# Designing a nanobody against a RelE/ParE family toxin

A glutamate projects from a helix at the centre of this site, with a strand bearing arginines on one side and a mixed hydrophobic and acidic surface on the other. The target is a RelE/ParE family toxin of a type II toxin-antitoxin system from Alphaproteobacteria, and the binder is a nanobody.

Target sequence: MKPYRVRYRPQAEADLDAIHDWLANVASTSRADAYVDQIIAHCDSFADLPHRGTMRDDLAPGLRTTPWRKRLTIGFRVFEEVREVAVVFIAWRGRNIDDIAELD

Starting nanobody: DVQLVESGGGLVNPGGSLRLSCAASGRTFRESSMGWFRQAPGKEREFVVAINSRGYFVDAVSLEGRFTISRDNAKNTVYLQINSLRPEDTAVYYCASSESSRYFLLSLQEKYNYWGQGTLVTVSS

In silico complex, binder last:
């Protein structure tokens, strides 16, 4: 059985860019690189365990969320027919995510 | 400033392979994100593949993994390997560089500050 392929939607890429920019400004580019690399490594692991997290159909159809290190919430969807995990957003904990438009 | 020069284009048969090169000169290549875009006759420029300074890459889903990018920081060069060439891959291929050092948003052409002149790839039909 082939593994799922992890893809990052435009909102998730923008979220990662914003996280990187913030950390580069308040700490260092080196720390920002390392932090974002760890987020990506975690999201890439969804290829092996795609049906993780909490179902949040109340926010958007098919949405799943999982926390990462008490600081972030990662939102993603699993598309079974094409065996793809789409990372939809990566938000700071406590951020209002009701406004995040789904970009298929 | 950064200057980008593409090379390696030409006429190829369907099913063949081709490797394009993009030589960068000027400011720090090592810190830049590098991308490849293409424009077929009568169409808008579209994203192909890109790689950031740390080796993260993204490709256009529609290209089915046939296009891969690599970078050689020692030579200030990025490469585009094109496999299983099809007539619809006929286009001018452009190399682009972003000094914004954006870790992401690599598929958005407006994020790229510098562009090469392009190299033509023609796949015979």
């Amino acid at each position: 059985m082939k593994p799922y392929r992890v893809r990052y939607r435009p909102q998730a890429e923008a979220d990662l860019d914003a996280i990187h920019d913030w950390l580069a400004n308040v700490a260092s580019t080196s720390r920002a690189d390392a932090y974002v690399d760890q987020i990506i490594a975690h999201c890439d692991s969804f290829a092996d365990l795609p049906h993780r997290g909490t179902m949040r159909d109340d926010l958007a159809p098919g949405l799943r969320t999982t926390p990462w290190r008490k600081r972030l919430t990662i939102g993603f969807r699993v598309f079974e027919e094409v065996r793809e995990v789409a990372v939809v957003f990566i938000a700071w904990r406590g951020r209002n995510i009701d406004d995040i438009a789904e970009l298929d | 400033d950064v200057q980008l020069v593409e090379s390696g284009g030409g006429l190829v048969n369907p099913g063949g392979s081709l490797r394009l090169s993009c030589a960068a000169s000027g400011r720090t290549f090592r810190e830049s994100s590098m991308g490849w875009f293409r424009q077929a006759p009568g169409k808008e420029r579209e994203f192909v593949v890109a790689i950031n300074s740390r080796g993260y890459f993204v490709d256009a889903v529609s290209l089915e993994g046939r296009f891969t990018i690599s970078r050689d920081n020692a030579k200030n060069t990025v490469y585009l390997q094109i496999n299983s060439l099809r007539p619809e891959d006929t286009a001018v291929y452009y190399c682009a560089s972003s000094e914004s050092s954006r870790y992401f948003l690599l598929s958005l052409q407006e994020k790229y500050n510098y562009w090469g002149q392009g190299t033509l790839v023609t796949v015979s039909s």

Numbering runs sequentially along each chain and follows no antibody scheme. Every structure and outcome here is a model's prediction of the interface, not a laboratory measurement.

The central glutamate is the target's Glu13. In the starting model, the backbone of binder Leu105 hydrogen-bonds to it, while Tyr103 and Phe104, also in CDR3, lie against the target's helices. In CDR2, Tyr56 rests on target Ile40, and Arg54 and Asp59 form salt bridges with target Asp37 and Arg7, respectively. Each step is compared with the template, the best design up to that point.

## Step 1: S33T/R102G

With S33T/R102G, predicted affinity falls. Neither Ser33 in CDR1 nor Arg102 in CDR3 holds a stable contact with the target, yet the variant cannot be placed reliably. The contacts do not explain the loss, and the starting design remains the template.

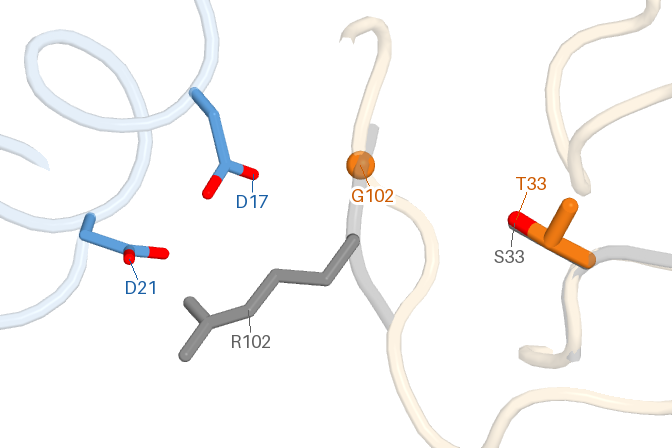
S33T/R102G near target Asp17 and Asp21, with old side chains in gray, new ones in orange and target residues in blue. The close-ups each come from a single predicted structure, whose polar contacts are dashed; the description keeps to bonds found in a majority of the models.

## Step 2: R102I/F104Y

R102I/F104Y gives a predicted loss. In the template, binder Phe104 lies against target Asp17 and Val36; the variant has no dependable binding mode. A hydroxyl may fit poorly there, although the removal of binder Arg102 could also be responsible.

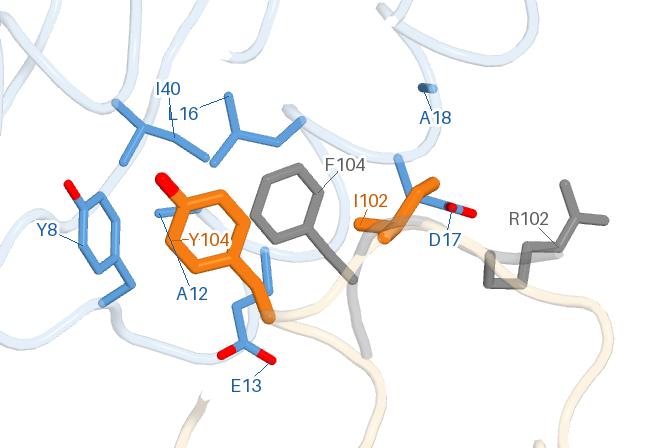
R102I/F104Y among target Tyr8, Glu13, Leu16, Asp17 and Ile40.

## Step 3: Y103L/S107E

The CDR3 pair Y103L/S107E makes the modelled interface deteriorate. Binder Tyr103 spans target His20, Val36 and Ile40, and Ser107 grazes target Glu13. The variant's position is uncertain. Leucine offers less surface than the ring, and a glutamate beside Glu13 may be repelled.

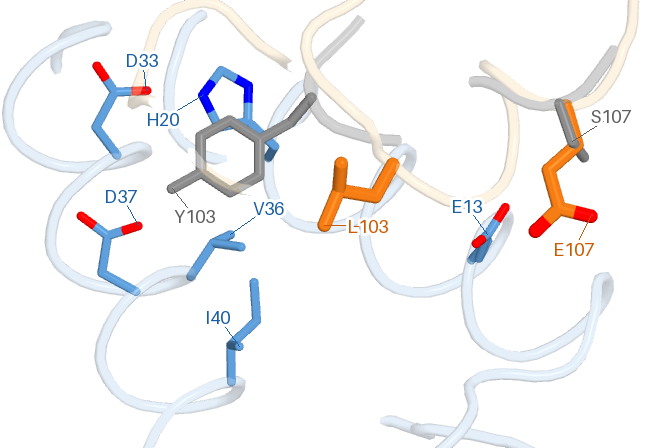
Y103L/S107E with target Glu13, His20, Val36, Asp37 and Ile40.

## Step 4: D59I/R102Y

After D59I/R102Y, predicted affinity falls. Isoleucine cannot reproduce the salt bridge from binder Asp59 to target Arg7, and no trustworthy complex emerges. Binder Arg102 has no stable contact to lose, but its charge may complement the acidic helix nearby.

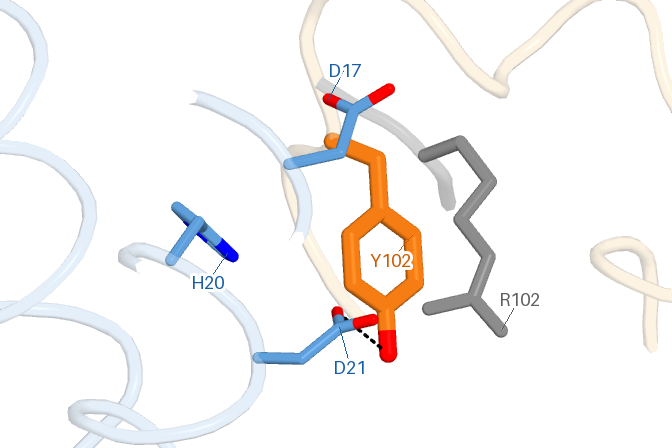
R102Y near target Asp17, His20 and Asp21.

## Step 5: R54I/D59Y

R54I/D59Y produces a predicted loss. These CDR2 mutations remove the charges that pair with target Asp37 and Arg7, and the model no longer settles on an arrangement. Either missing salt bridge could account for this.

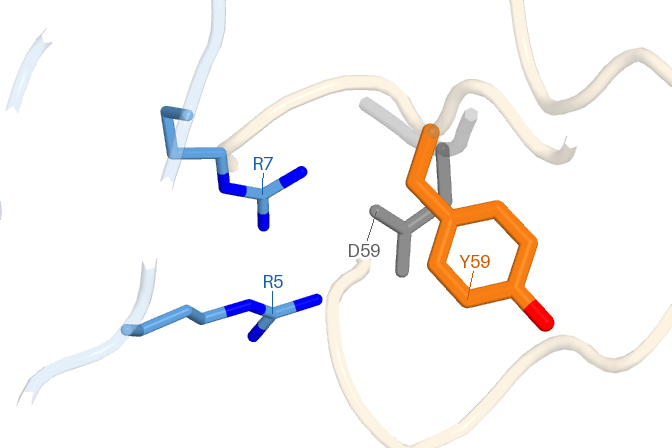
D59Y beside target Arg5 and Arg7.

## Step 6: F104I/L106F

With F104I/L106F in CDR3, the modelled interface deteriorates. Binder Phe104 covers target Asp17 and Val36, while Leu106 only brushes target Glu13. The variant's contacts cannot be read with confidence. A branched side chain may be a poor substitute for the flat ring, or the bulk added at 106 may disturb the loop.

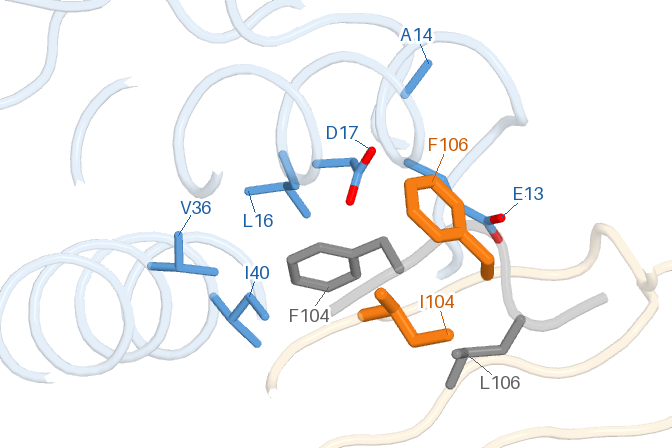
F104I/L106F among target Glu13, Leu16, Asp17, Val36 and Ile40.

## Step 7: Y56Q/Y103I

Y56Q/Y103I lowers predicted affinity. Both binder tyrosines, one in CDR2 and one in CDR3, rest on target Ile40, and the variant lacking them has no clear placement. Glutamine and isoleucine probably shield this hydrophobic patch less well.

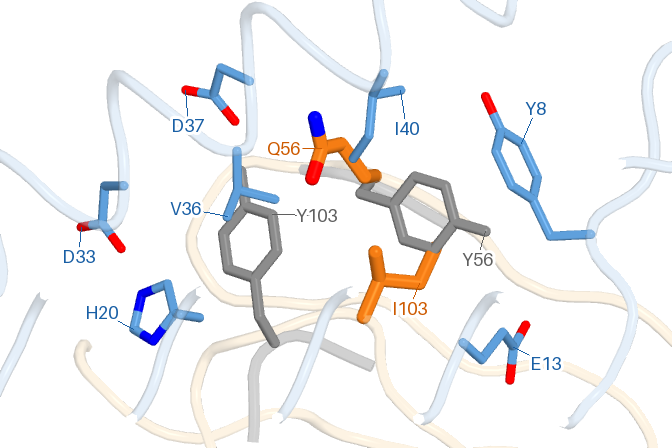
Y56Q/Y103I with target Tyr8, His20, Val36, Asp37 and Ile40.

## Step 8: V58L/Y103F

For V58L/Y103F, the result is a predicted loss. Binder Val58 in CDR2 makes only glancing contact with target Glu13, and phenylalanine preserves the ring that Tyr103 lays on the helices. The complex nevertheless becomes uncertain, suggesting that the tyrosine hydroxyl matters or that position 58 has little spare room.

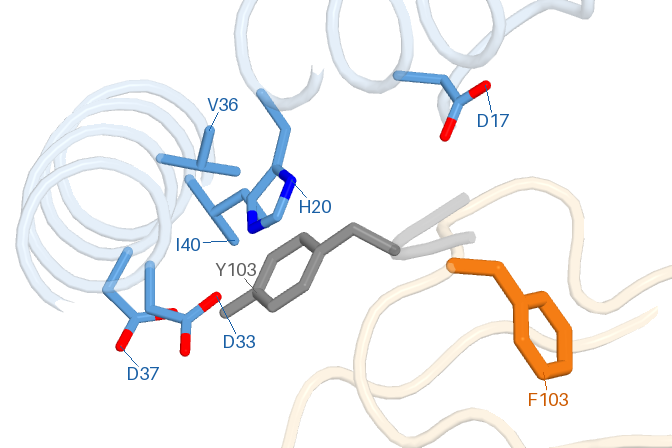
Y103F with target His20, Asp33, Val36, Asp37 and Ile40.

## Step 9: Y56F/E99P

With Y56F/E99P, the modelled interface improves. Binder Tyr56 lies against target Ile40, whereas Phe56 also reaches Tyr8 and Leu16. Binder Asp59 gains a backbone-to-backbone hydrogen bond with target Tyr8.

Without its hydroxyl, the ring may settle more easily among these largely nonpolar side chains. Position 99 in CDR3 has no lasting target contact before or after, but proline could stiffen the loop, and the mutation removes a negative charge facing a partly acidic target. The contributions cannot be separated. Both mutations enter the template.

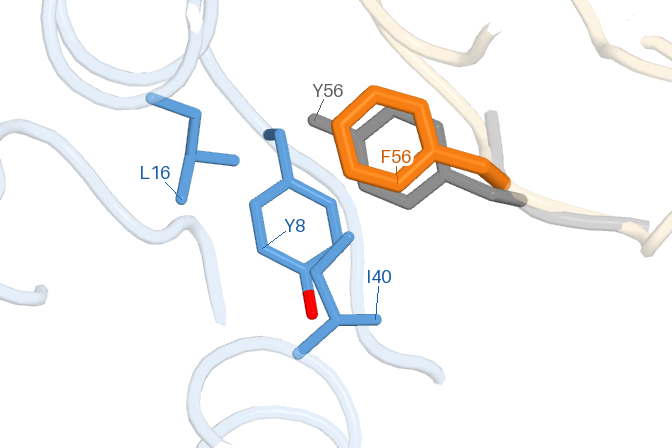
Y56F with target Tyr8, Leu16 and Ile40.

## Step 10: D59H/S107E

D59H/S107E causes a large predicted loss. In the updated template, binder Asp59 forms salt bridges with target Arg7 and Arg9, and Ser107 hydrogen-bonds to target Glu13 through both backbone and side chain. The variant has no reliable placement. Histidine lacks the charge that suits the arginines, and glutamate would confront Glu13 with another acid.

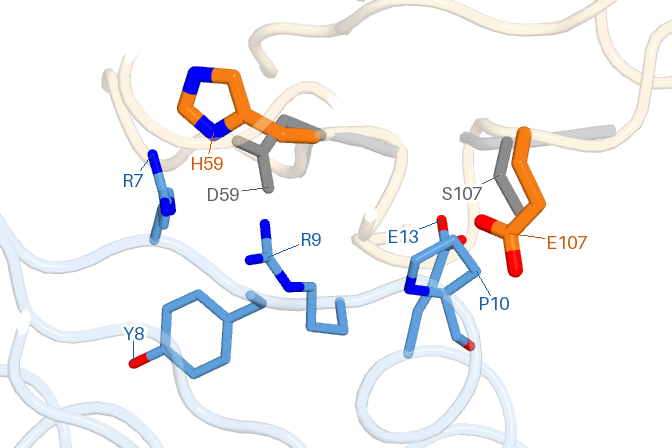
D59H/S107E with target Arg7, Tyr8, Arg9, Pro10 and Glu13.

## Step 11: D59F/Y103L

With D59F/Y103L, predicted affinity falls sharply. Binder Tyr103 now hydrogen-bonds to target Asp37 while resting on Ile40. Leucine has no hydroxyl for that bond, and phenylalanine at 59 cannot form salt bridges with the target's arginines. Either change may be why the binding mode becomes unresolved.

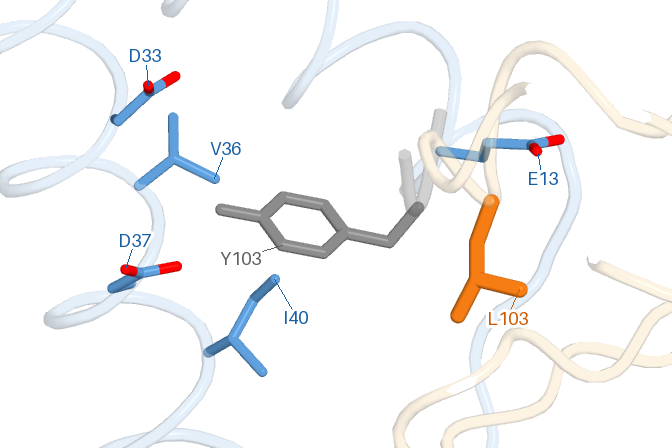
Y103L with target Asp33, Val36, Asp37 and Ile40.

## Step 12: F104R/L106A

F104R/L106A makes the modelled interface deteriorate markedly. Binder Phe104 sits among target Leu16, Asp17, His20 and Val36, and the backbone of Leu106 bonds to target Glu13. No convincing complex remains. Arginine probably fits this partly hydrophobic hollow poorly despite the nearby acid; alanine retains the backbone group but may support the loop less well.

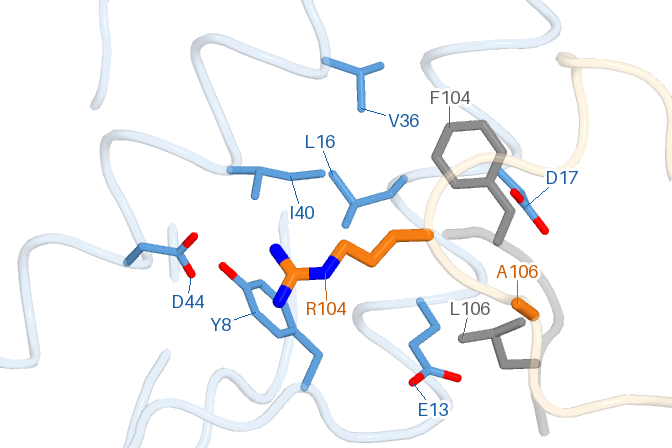
F104R/L106A among target Tyr8, Glu13, Leu16, Asp17, Val36 and Ile40.

## Step 13: F104V/S107Y

F104V/S107Y brings a steep predicted loss. The template fills the same hollow with Phe104 and holds target Glu13 with Ser107, but the variant's position is indeterminate. Valine may leave a cavity, and tyrosine is probably too long to reproduce serine's close hydrogen bond.

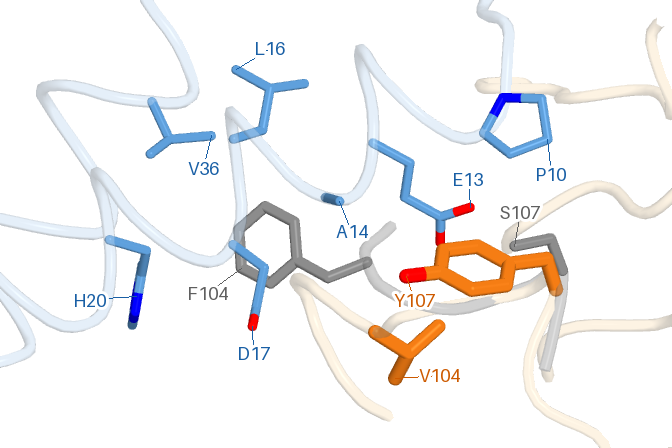
F104V/S107Y with target Pro10, Glu13, Leu16, Asp17, His20 and Val36.

## Step 14: R102F/L106E

After R102F/L106E, predicted affinity falls a long way. Binder Arg102 skims target Asp17 and His20, and Leu106 offers its backbone to target Glu13. The model cannot place the variant securely. Both mutations make CDR3 more negative against an acidic helix, a plausible source of repulsion.

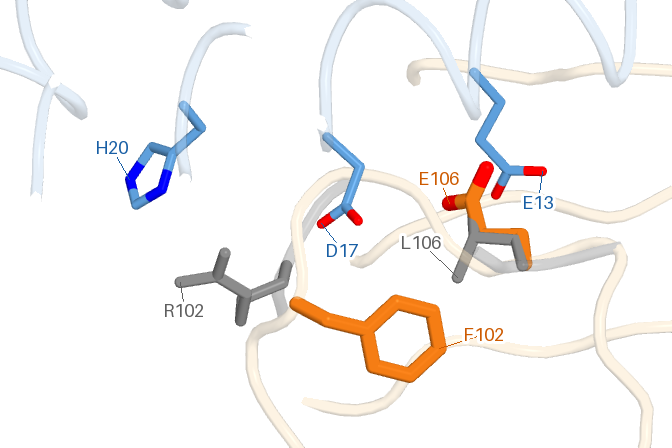
R102F/L106E near target Glu13, Asp17 and His20.

## Step 15: F57I/L105G

F57I/L105G yields a large predicted gain. In CDR2, Phe57 lies against target Arg5 and Arg7; Ile57 gives up Arg5 but keeps Arg7 and the backbone hydrogen bond with target Tyr8. In CDR3, Gly105 retains the backbone bond to target Glu13 and loses leucine's contact with Asp17. Binder Asp59 also comes close to the like charge of target Glu84.

These contact changes do not explain the gain. Possibly the β-branched isoleucine favors an extended backbone along the target's strand, or glycine lets CDR3 wrap around Glu13 with less strain. Neither mutation is tested alone, and both join the template.

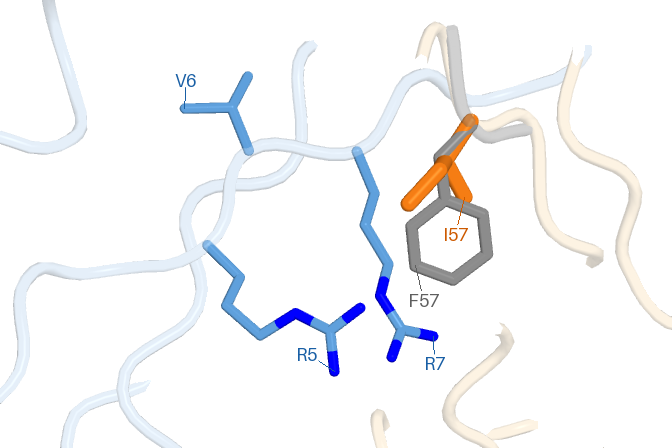
F57I beside target Arg5, Val6 and Arg7.

## Step 16: G55R/N113D

G55R/N113D leaves predicted affinity about the same. Neither position 55 in CDR2 nor 113 in CDR3 engages the target consistently, before or after. A backbone hydrogen bond from binder framework residue Ile69 to target Arg5 disappears without evident cost. The template is retained.

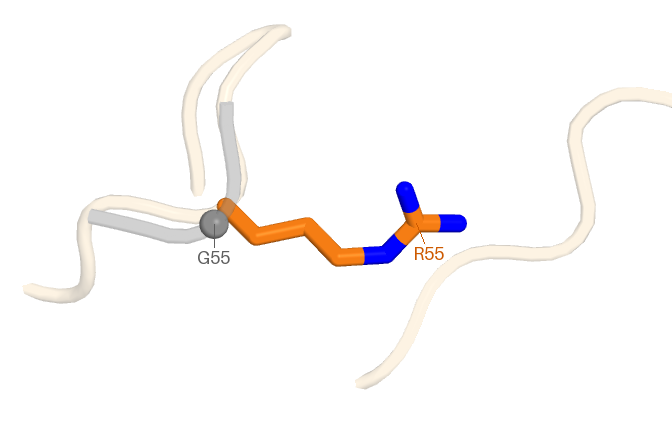
G55R, with no target residue close enough to be drawn.

## Step 17: G55R/K111S

With G55R/K111S, the modelled interface holds roughly level. Binder position 111 in CDR3, like 55, stays out of regular contact with the target. The bond from binder Ile69 to target Arg5 is again absent, which may trace to the shared G55R. Neither mutation is carried forward.

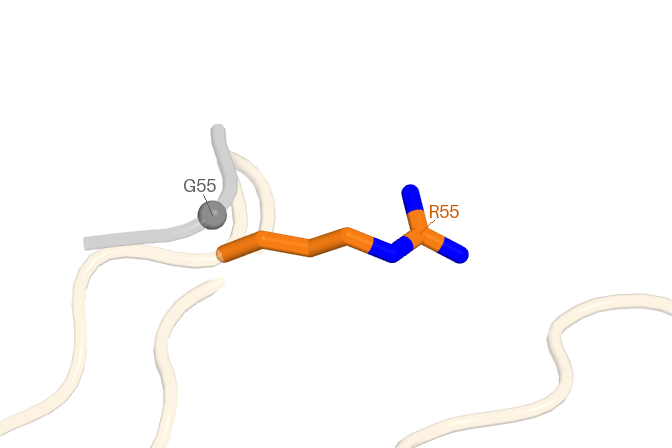
G55R in this variant, with no target residue within drawing range.

## Step 18: Y103K/L106K

Y103K/L106K results in a large predicted loss. In the template, Tyr103 bonds to target Asp37 and covers Ile40, and the backbone of Leu106 bonds to target Glu13. Although lysines could in principle pair with these acids, the variant finds no credible binding mode. Positive charge alone appears insufficient to replace the shapes of these side chains.

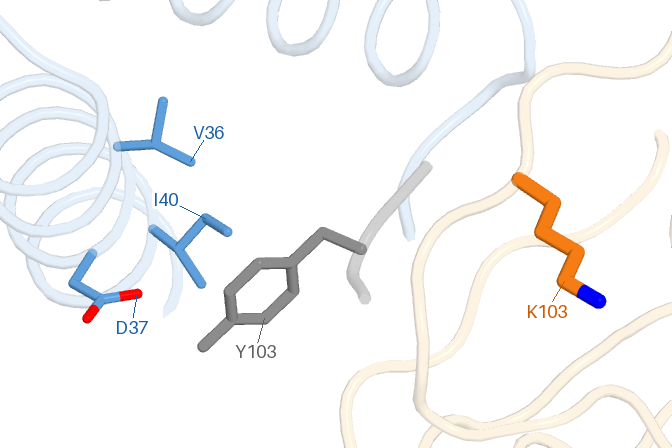
Y103K with target Val36, Asp37 and Ile40.

## The resulting design

The best design comes from step 15 and carries Y56F/F57I/E99P/L105G. Its predicted affinity is far above that of the start, although confidence in the modelled interface is only moderate.

Final sequence: DVQLVESGGGLVNPGGSLRLSCAASGRTFRESSMGWFRQAPGKEREFVVAINSRGFIVDAVSLEGRFTISRDNAKNTVYLQINSLRPEDTAVYYCASSPSSRYFGLSLQEKYNYWGQGTLVTVSS

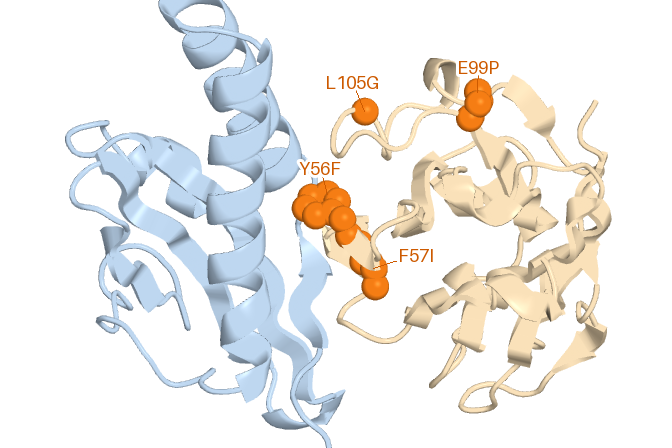
The whole final complex, with the target in pale blue, the binder in pale orange and side chains that differ from the start as orange spheres.

## What the target wants from a binder

Along the target's strand, the predictions favor backbone pairing: binder Ile57 and Asp59 bond to Tyr8, and framework Phe67 and Ile69 bond to Arg7 and Arg5. Position 59 appears best left acidic, paired with target Arg9. Beside it, Val58 rests on target Tyr8, Pro10 and Glu13, and framework Val61 meets target Arg9 and Asp104.

On the helices, the favored side chains are aromatic. Binder Phe56 covers target Tyr8, Leu16 and Ile40; Phe104 fills the hollow by target Leu16, Asp17, His20 and Val36; and Tyr103 combines a ring on target Ile40 with a hydrogen bond to Asp37. Target Glu13 is held by the backbone of binder Gly105 and Leu106 and by the small, polar Ser107.

The predictions argue against replacing Asp59, Tyr103 or Phe104, and against acidic or bulky residues at 107. Variants that alter binder Arg102 or Leu106 also all lose ground, whereas positions 55, 111 and 113 tolerate the changes tried. Because every mutation is tested with a partner, these preferences for individual positions remain inferences.